# Designing a minibinder against 5-formyltetrahydrofolate cyclo-ligase

A phenylalanine on a loop of the Actinomycetes enzyme 5-formyltetrahydrofolate cyclo-ligase is the landmark of the site addressed here by an 81-residue minibinder. All structures and binding effects below are computed, and none of the binders has been made or tested.

Target sequence: MTFHDIDGKDAWRRRVLHVRKQQTIDDRDRASWRIADHIGKVARPGQAVAAYVPMDSEPGSVAMLDALVDAGVQVLLPFTVVNSPLSWALYTGPADLSPAAFGLREPTGPDLGPGGLARADAIIVPALAVDCRGVRLGRGAGYYDRSLAMVDGDVPLIAVVNDAELVDALPDEPHDIRMTHALTPSGGLQALVPAEFVGSRT

Starting binder: MRKQTKKEKFKIWIKHQGQEELVDENGEFTEKMQEILDNAPEDKSVEEIFEDAGVDLDLEDEDVQKDLKEFLEEEKEARKQ

Predicted complex (target, then binder):
């Protein structure tokens, strides 16, 4: 079923990434500041949040990670291990990130292994777009989807997107993990209606 | 160890560029990328190489251009072995 939608997803990805490339540095900084202003609401002090290291073109920035740390939240960041599921490292501040090739930044804090994700009380997920039903458009590599499939169904899954990237509908696949929330610069943290509730809403 | 190879980092970066023409959904180089790796002229810049292949990469950062040039040279040498 889902394979006939692959070209639709790829066209969506190209369009979103094209628009993101055209943002000025000031536009990106403004969005990142607003996201960081909202992000402290996703968890309480003493809780743990799994997040990600945003690329320069992605909404958000290290500022959202630092806002969580400043709020007393434990922050977990993913990194790739050859032939393994994603591992998770503790992030306590900018000294726990190191520059890498191609403008990437890698977590260098204590390694909690793939099992570290089980600590998370909420998960902030990178996304190109998300719709009102929680369908997430990712970059297509699938590495987040595999990790998310192992997470307790009660844990909030929060897609961080630009205002225009919270859309009415996206192509979906049967095995896609649905987001429970979106976080946008202007709208802040917003609950979504999971796809399985479509028939119960008018 | 946490250390990723430069090849793995390149694939991650390409996915952030939205270039599915170069890296497929399984994380493998496409035929188009293989042709670039095999045939990239030594006397052209990385910008020219990818422009000639019809690929739009964000190469404003000189450090990214340097990393990409080094990656292409390393892959070309490794493929001779």
């Amino acid at each position: 079923m889902t394979f006939h939608d692959i070209d639709g997803k790829d066209a969506w990805r190209r369009r979103v990434l094209h628009v993101r490339k055209q943002q000025t540095i000031d536009d990106r900084d403004r969005a990142s500041w607003r996201i960081a202003d909202h992000i402290g609401k996703v968890a309480r002090p003493g809780q743990a949040v799994a997040a990600y290291v945003p690329m320069d073109s992605e909404p958000g920035s290290v500022a959202m990670l630092d806002a969580l740390v400043d709020a007393g939240v434990q922050v977990l960041l993913p990194f790739t291990v050859v032939n393994s599921p994603l591992s998770w490292a503790l992030y306590t501040g900018p000294a726990d990130l190191s520059p890498a090739a191609f403008g990437l930044r890698e977590p260098t804090g204590p390694d909690l292994g793939p099992g570290g994700l089980a600590r998370a009380d909420a998960i902030i997920v990178p996304a190109l777009a998300v719709d009102c039903r929680g369908v997430r458009l990712g970059r297509g590599a699938g590495y987040y989807d595999r990790s998310l499939a192992m997470v307790d169904g009660d844990v909030p899954l929060i897609a961080v997107v630009n205002d225009a990237e919270l859309v009415d509908a996206l192509p979906d696949e049967p095995h896609d993990i649905r987001m429970t929330h979106a976080l946008t610069p202007s709208g802040g943290l917003q609950a979504l209606v999971p796809a399985e509730f479509v028939g119960s809403r008018t | 160890m946490r250390k990723q190879t430069k090849k793995e980092k390149f694939k991650i970066w390409i996915k952030h560029q939205g270039q599915e023409e170069l890296v497929d959904e399984n994380g493998e180089f496409t035929e188009k990328m293989q042709e670039i790796l095999d045939n990239a002229p030594e006397d052209k810049s990385v910008e020219e190489i990818f422009e000639d292949a019809g690929v739009d990469l964000d190469l404003e950062d000189e450090d990214v251009q340097k990393d990409l040039k080094e990656f292409l040279e390393e892959e070309k040498e490794a493929r001779k072995q």

That residue is the target's Phe102. In the starting model, the binder surrounds it with Lys6, Lys9, Phe10 and Trp13 from helix 1, and Val64, Asp67, Leu68 and Phe71 from helix 4. Each round alters the current lead, meaning the best design so far, and is judged against it. Changes always refer to the binder.

## Round 1: p.Lys15His/p.Gly18Ala/p.Gln19Asn

The combination p.Lys15His/p.Gly18Ala/p.Gln19Asn is predicted to strengthen binding greatly. In helix 1, Lys15 only grazes the target's Gly140, whereas His15 packs against target Ala141 and Tyr143 and hydrogen-bonds to the tyrosine. A compact, polar ring plausibly suits this aromatic neighbor. In the following loop, Ala18 adds a methyl group and a contact with target Arg139, while position 19 has no lasting contact either way. The binder's Gln4 also gains a hydrogen bond to the backbone of target Thr80. The credit cannot be divided, and all three changes enter the current lead.

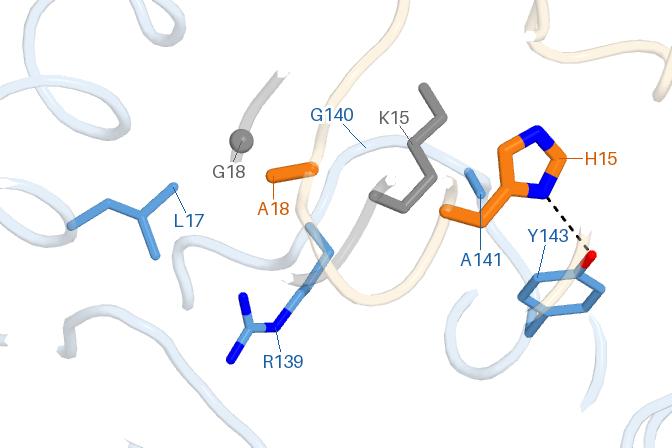
Binder changes p.Lys15His and p.Gly18Ala near target Arg139, Ala141 and Tyr143, with old side chains gray, new ones orange and target residues blue. Each close-up shows one of several predicted models, with close polar atoms joined by dashes; a bond that most other predictions lack is treated as absent in the text.

## Round 2: p.Gln4Phe

With p.Gln4Phe, the modelled interface deteriorates sharply. Gln4, in the binder's N-terminal loop, rests on target Phe79 and hydrogen-bonds to the Thr80 backbone. Phenylalanine keeps the Phe79 contact and reaches target Glu106, but its ring cannot make that bond. Extra packing appears to be a poor exchange for a polar anchor.

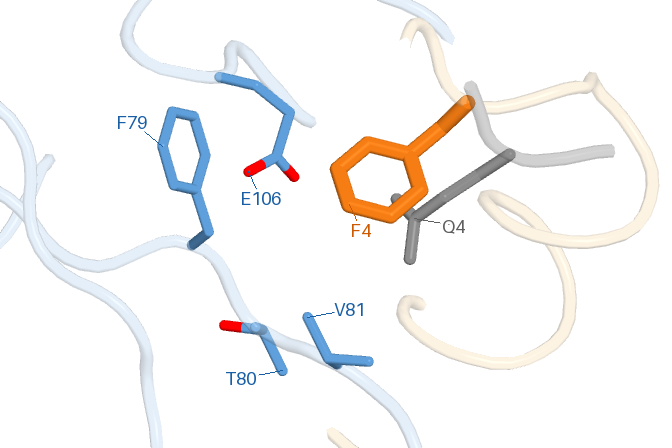
Binder p.Gln4Phe beside target Phe79, Thr80 and Glu106.

## Round 3: p.Asp67Trp

The change p.Asp67Trp is strongly disfavored by the calculation. From helix 4, Asp67 packs against target Ala101 and Phe102 and hydrogen-bonds to the Phe102 backbone. The variant yields no reliable bound structure, so the cause can only be inferred: a bulky indole may crowd this loop, and it cannot accept a hydrogen bond as a carboxylate does.

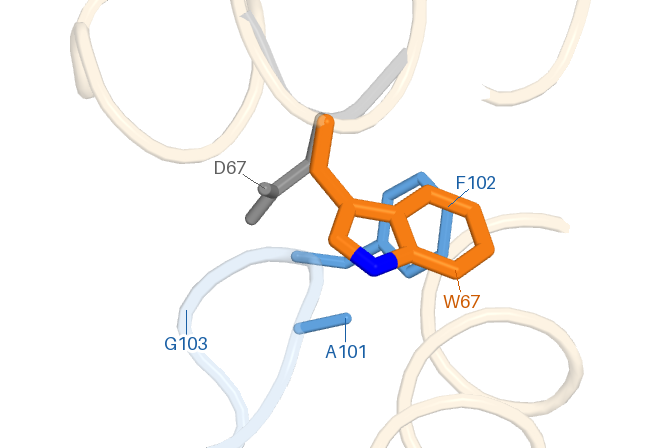
Binder p.Asp67Trp, laid onto the earlier pose, with target Ala101, Phe102 and Gly103.

## Round 4: p.Asp58Asn/p.Asp67Glu

Predicted binding is weaker with p.Asp58Asn/p.Asp67Glu. Neutralizing the binder's loop residue Asp58 removes a like charge near target Asp56, and the longer Glu67 keeps the packing and backbone bond of Asp67. These contacts do not explain the decline. Losses elsewhere may contribute: binder Lys9 leaves target Ala100 and Leu104, and the binder's own Asp56 loses its salt bridge to target Lys21.

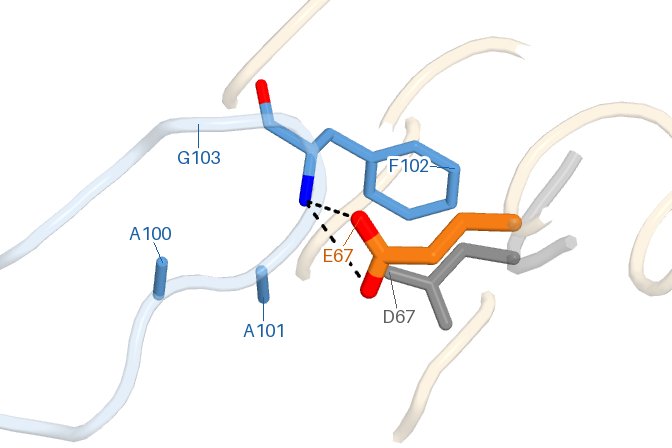
Binder p.Asp67Glu beside target Ala101 and Phe102.

## Round 5: p.Phe10Val/p.His16Glu/p.Ala18Gly

Together, p.Phe10Val/p.His16Glu/p.Ala18Gly are predicted to impair binding severely, and no dependable pose emerges. In the current lead, Phe10 packs on target Phe102, Ala18 on Arg139, and His16 on Met55 and Glu58. The variant shrinks the side chains at 10 and 18 and puts an acid where it would face the target's Glu58. Lost packing or repulsion could each be responsible.

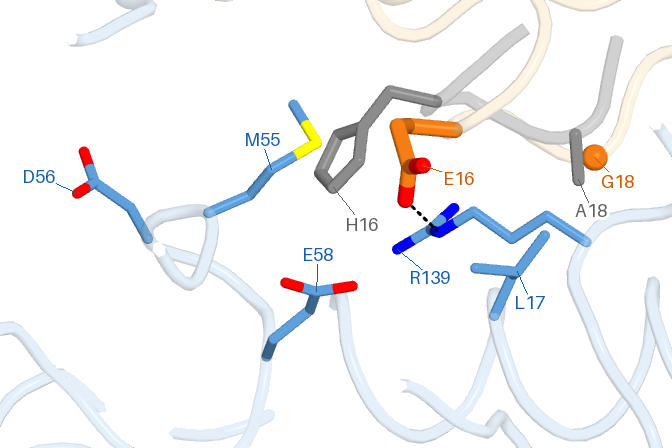
Binder p.His16Glu and p.Ala18Gly with target Met55, Glu58 and Arg139.

## Round 6: p.His15Ala/p.Asn26Glu/p.Phe71Tyr

The modelled interface deteriorates markedly under p.His15Ala/p.Asn26Glu/p.Phe71Tyr. Ala15 merely brushes target Ala141 and Tyr143 and cannot bond to the tyrosine. The binder's loop position 26 loses its backbone hydrogen bond to target Asn83. Tyr71, with its added hydroxyl, scarcely meets target Phe102, from which binder Leu68 also withdraws. Several patches loosen at once, so no single change can be blamed.

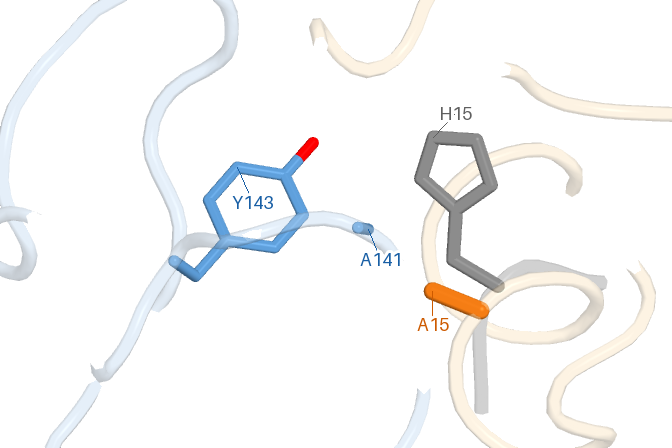
Binder p.His15Ala beside target Ala141 and Tyr143.

## Round 7: p.Lys9Gln/p.Leu68Phe

The pair p.Lys9Gln/p.Leu68Phe is predicted to weaken binding. Lys9 lies along target Ala100, Phe102 and Leu104 and forms a salt bridge with Glu106. Gln9 keeps similar packing but trades the bridge for a hydrogen bond to the target's Ala101 backbone. Phe68 contacts Phe102 as leucine does. Losing the link to Glu106 may matter, as may the disappearance of the bond between binder His15 and target Tyr143.

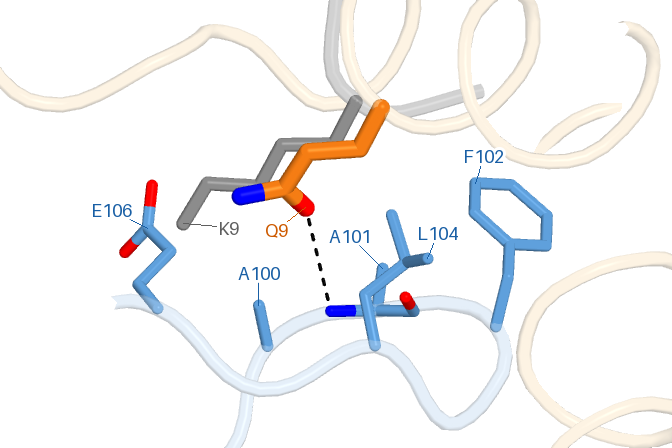
Binder p.Lys9Gln with target Ala101, Phe102, Leu104 and Glu106.

## Round 8: p.Lys9Met/p.Asp56Lys/p.Phe71Lys

For p.Lys9Met/p.Asp56Lys/p.Phe71Lys, predicted binding is far weaker, and the binder cannot be placed with confidence. Met9 has no charge to offer target Glu106. Lys56 reverses the charge of a loop residue that pairs with target Lys21, and Lys71 puts a cation where an aromatic ring packs on Phe102. Any of these could contribute.

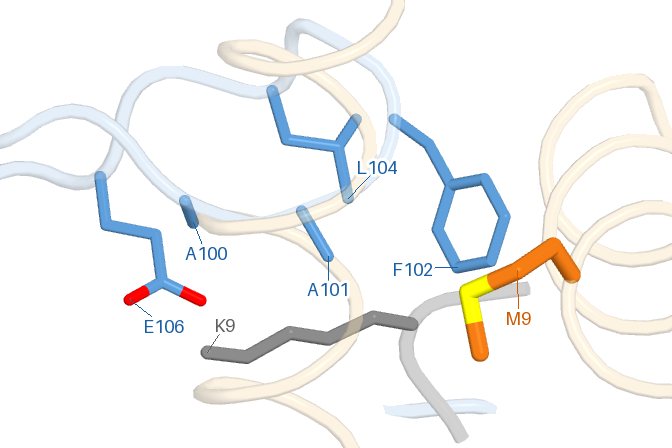
Binder p.Lys9Met, laid onto the earlier pose, with target Phe102, Leu104 and Glu106.

## Round 9: p.Arg2Leu/p.Ile12Gln/p.His16Gly

The calculation heavily disfavors p.Arg2Leu/p.Ile12Gln/p.His16Gly. Ile12 in helix 1 packs against target Thr80, Val82 and Leu104, but polar Gln12 retains only Leu104. Gly16 gives up the histidine's packing on target Met55 and Glu58, along with the backbone bond to Arg139. Leu2 makes only glancing contacts where Arg2 has no steady ones. The pose shifts and His15 leaves target Tyr143, suggesting that helix 1 is less well seated.

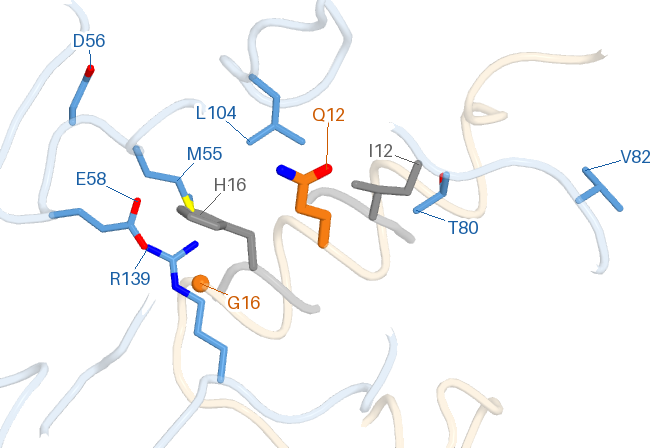
Binder p.His16Gly and p.Ile12Gln with target Met55, Glu58, Thr80, Val82, Leu104 and Arg139.

## Round 10: p.Gln4Ser

The change p.Gln4Ser is predicted to impair binding. Serine hydrogen-bonds to target Glu106 but loses both the Phe79 packing and the Thr80 backbone bond, probably because it is too short. The bond from His15 to target Tyr143 also lapses. Polarity alone seems insufficient at position 4.

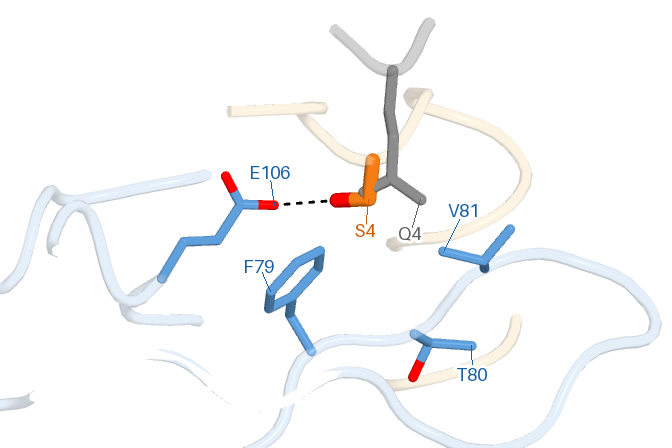
Binder p.Gln4Ser beside target Phe79, Thr80 and Glu106.

## Round 11: p.Leu57Phe

Predicted binding is much weaker with p.Leu57Phe. The binder's loop residue Leu57 only skims target Lys21, and phenylalanine makes no persistent contact. So small a difference does not explain the result, although a larger ring might disturb the binder's own packing.

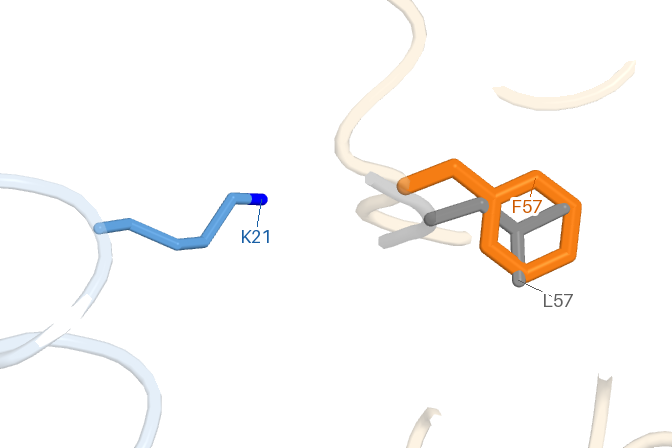
Binder p.Leu57Phe near target Lys21.

## Round 12: p.His15Asn/p.Glu60Leu

Under p.His15Asn/p.Glu60Leu, the modelled interface deteriorates greatly. Asn15 still packs against target Ala141 and Tyr143 but lacks the histidine's hydrogen bond. In a binder loop, Leu60 drops the faint contact of Glu60 with target Arg28. Binder Lys9 also loses its Glu106 salt bridge and some packing, so the cost may be spread across the interface.

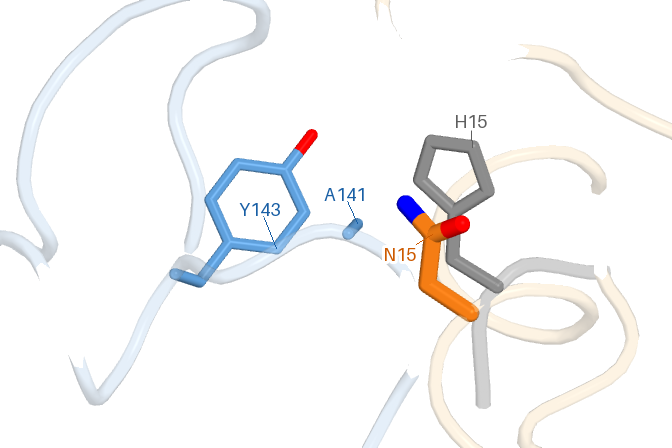
Binder p.His15Asn beside target Ala141 and Tyr143.

## Round 13: p.Gln4Met

The calculation disfavors p.Gln4Met. Methionine is about as long as glutamine but lacks its amide, and it rests on target Glu106 without engaging Phe79 or Thr80. The bond from His15 to target Tyr143 and the salt bridge to target Lys21 also go. Length without a hydrogen-bond donor appears inadequate.

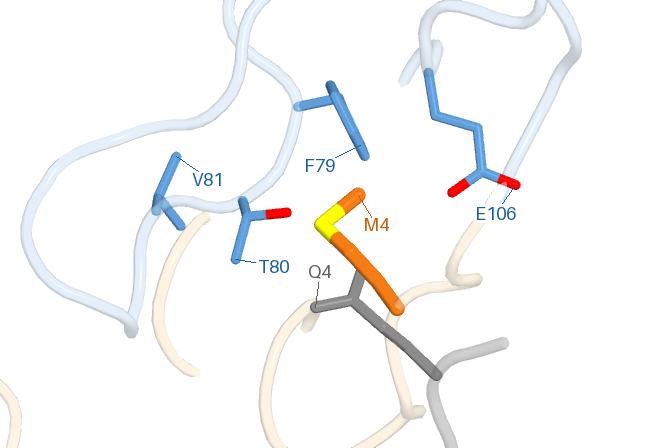
Binder p.Gln4Met beside target Phe79, Thr80 and Glu106.

## Round 14: p.Arg2Val/p.His15Arg

Combining p.Arg2Val/p.His15Arg is predicted to weaken binding substantially. Val2 gains a contact with target Val82. Arg15 preserves the packing on Ala141 and Tyr143, but not the hydrogen bond. Every replacement for His15 so far loses this bond, which suggests that histidine's geometry matters, although each arrives with other changes.

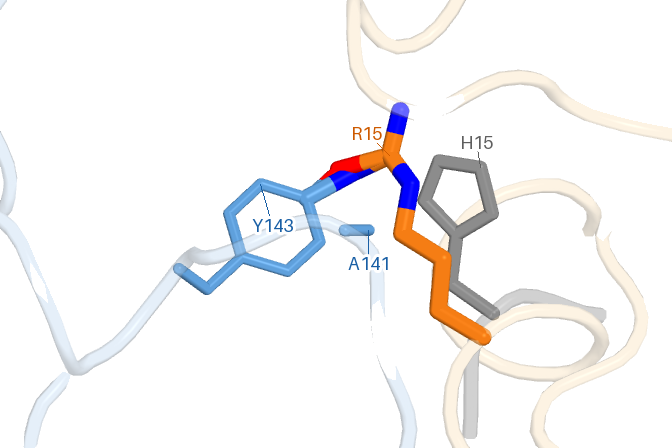
Binder p.His15Arg beside target Ala141 and Tyr143.

## Round 15: p.Lys9Asn/p.Asp61Asn

With p.Lys9Asn/p.Asp61Asn, the modelled interface improves. Asn9 packs against target Ala101, Phe102 and Leu104 and hydrogen-bonds to both the Ala101 backbone and Glu106. Unlike Gln9, it keeps a polar link to that glutamate, so a positive charge seems dispensable here. Loop position 61 has no steady target contact before or after, but its share cannot be separated. Both changes join the current lead.

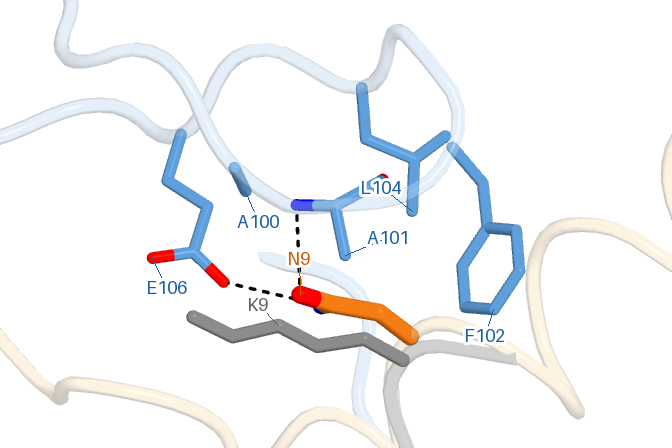
Binder p.Lys9Asn with target Ala101, Phe102, Leu104 and Glu106.

## Round 16: p.Gln4Lys

The change p.Gln4Lys is predicted to improve binding. Lysine preserves the packing on target Phe79 and the bond to the Thr80 backbone, both made by glutamine, and adds a salt bridge to Glu106. Its long chain and charged donor tip appear to serve all these partners together. Although binder Asn9 loses its hold on target Ala101, Lys4 is carried forward.

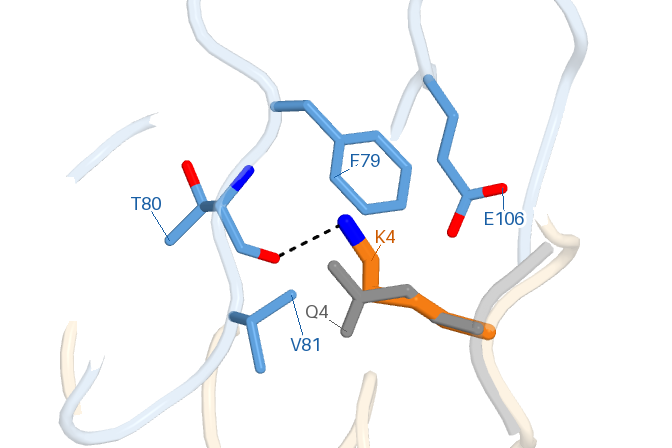
Binder p.Gln4Lys beside target Phe79, Thr80 and Glu106.

## Round 17: p.Asn9Val/p.Glu60Tyr

Predicted binding is weaker with p.Asn9Val/p.Glu60Tyr. Val9 packs on target Ala101, Phe102 and Leu104 but cannot bond to Glu106. Where Glu60 just reaches target Lys21, Tyr60 lies against Arg20, Lys21, Arg28, Asp56 and Ser57 and bonds to the Gln23 backbone. The pose shifts, however, and binder Met1 and Lys4 leave target Phe79. The new patch may come at the expense of the established one.

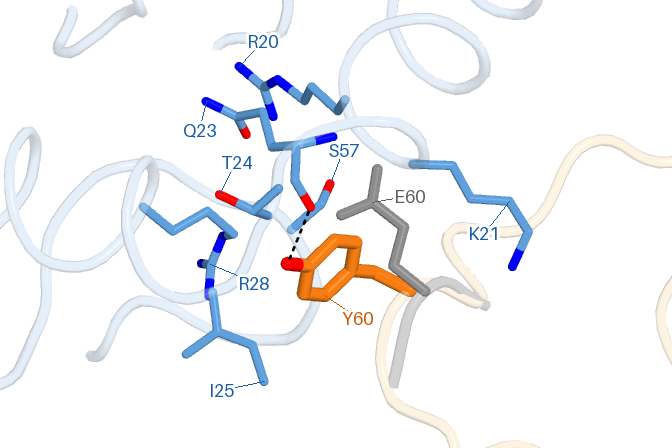
Binder p.Glu60Tyr, with the old binder laid onto the new pose, near target Arg20, Lys21, Gln23 and Arg28.

## The resulting design

The best design comes from round 16 and carries p.Gln4Lys/p.Lys9Asn/p.Lys15His/p.Gly18Ala/p.Gln19Asn/p.Asp61Asn. Its interface is modelled with confidence, and its predicted binding is far stronger than that of the starting binder.

Final binder: MRKKTKKENFKIWIHHQANEELVDENGEFTEKMQEILDNAPEDKSVEEIFEDAGVDLDLENEDVQKDLKEFLEEEKEARKQ

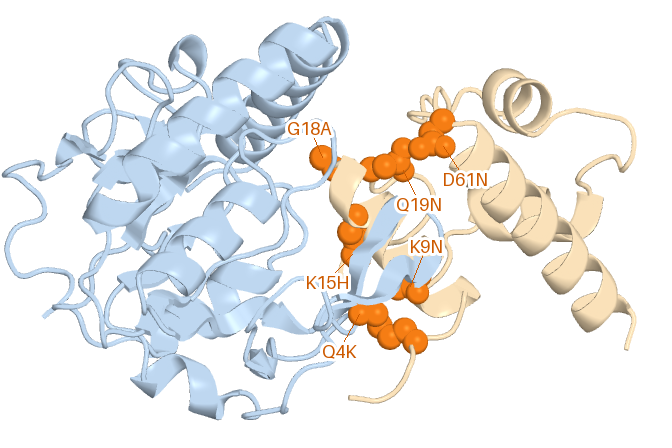
The final complex, with the target pale blue, the binder pale orange and side chains that differ from the start as orange spheres.

## What the target asks of a binder

The predictions favor a largely hydrophobic cradle for target Phe102, built from binder Phe10, Trp13, Val64, Leu68 and Phe71, with Asp67 bonding to the target backbone. Near target Phe79, Thr80 and Glu106, they favor a long, positively charged donor at binder position 4, the only gain traced to a single change. Position 9 appears to need a polar link to Glu106, and position 12 a hydrophobic side chain against Leu104. Further along, the favored arrangement has His15 bonded to target Tyr143, His16 against Met55 and Arg139, and Ala18 against Arg139, though the evidence for these comes from combined changes.

The calculations argue against nonpolar or short side chains at position 4, tryptophan at 67 and phenylalanine at 57. Less directly, they discourage replacing either histidine, disturbing the Phe102 cradle, or adding peripheral contacts that displace the existing ones.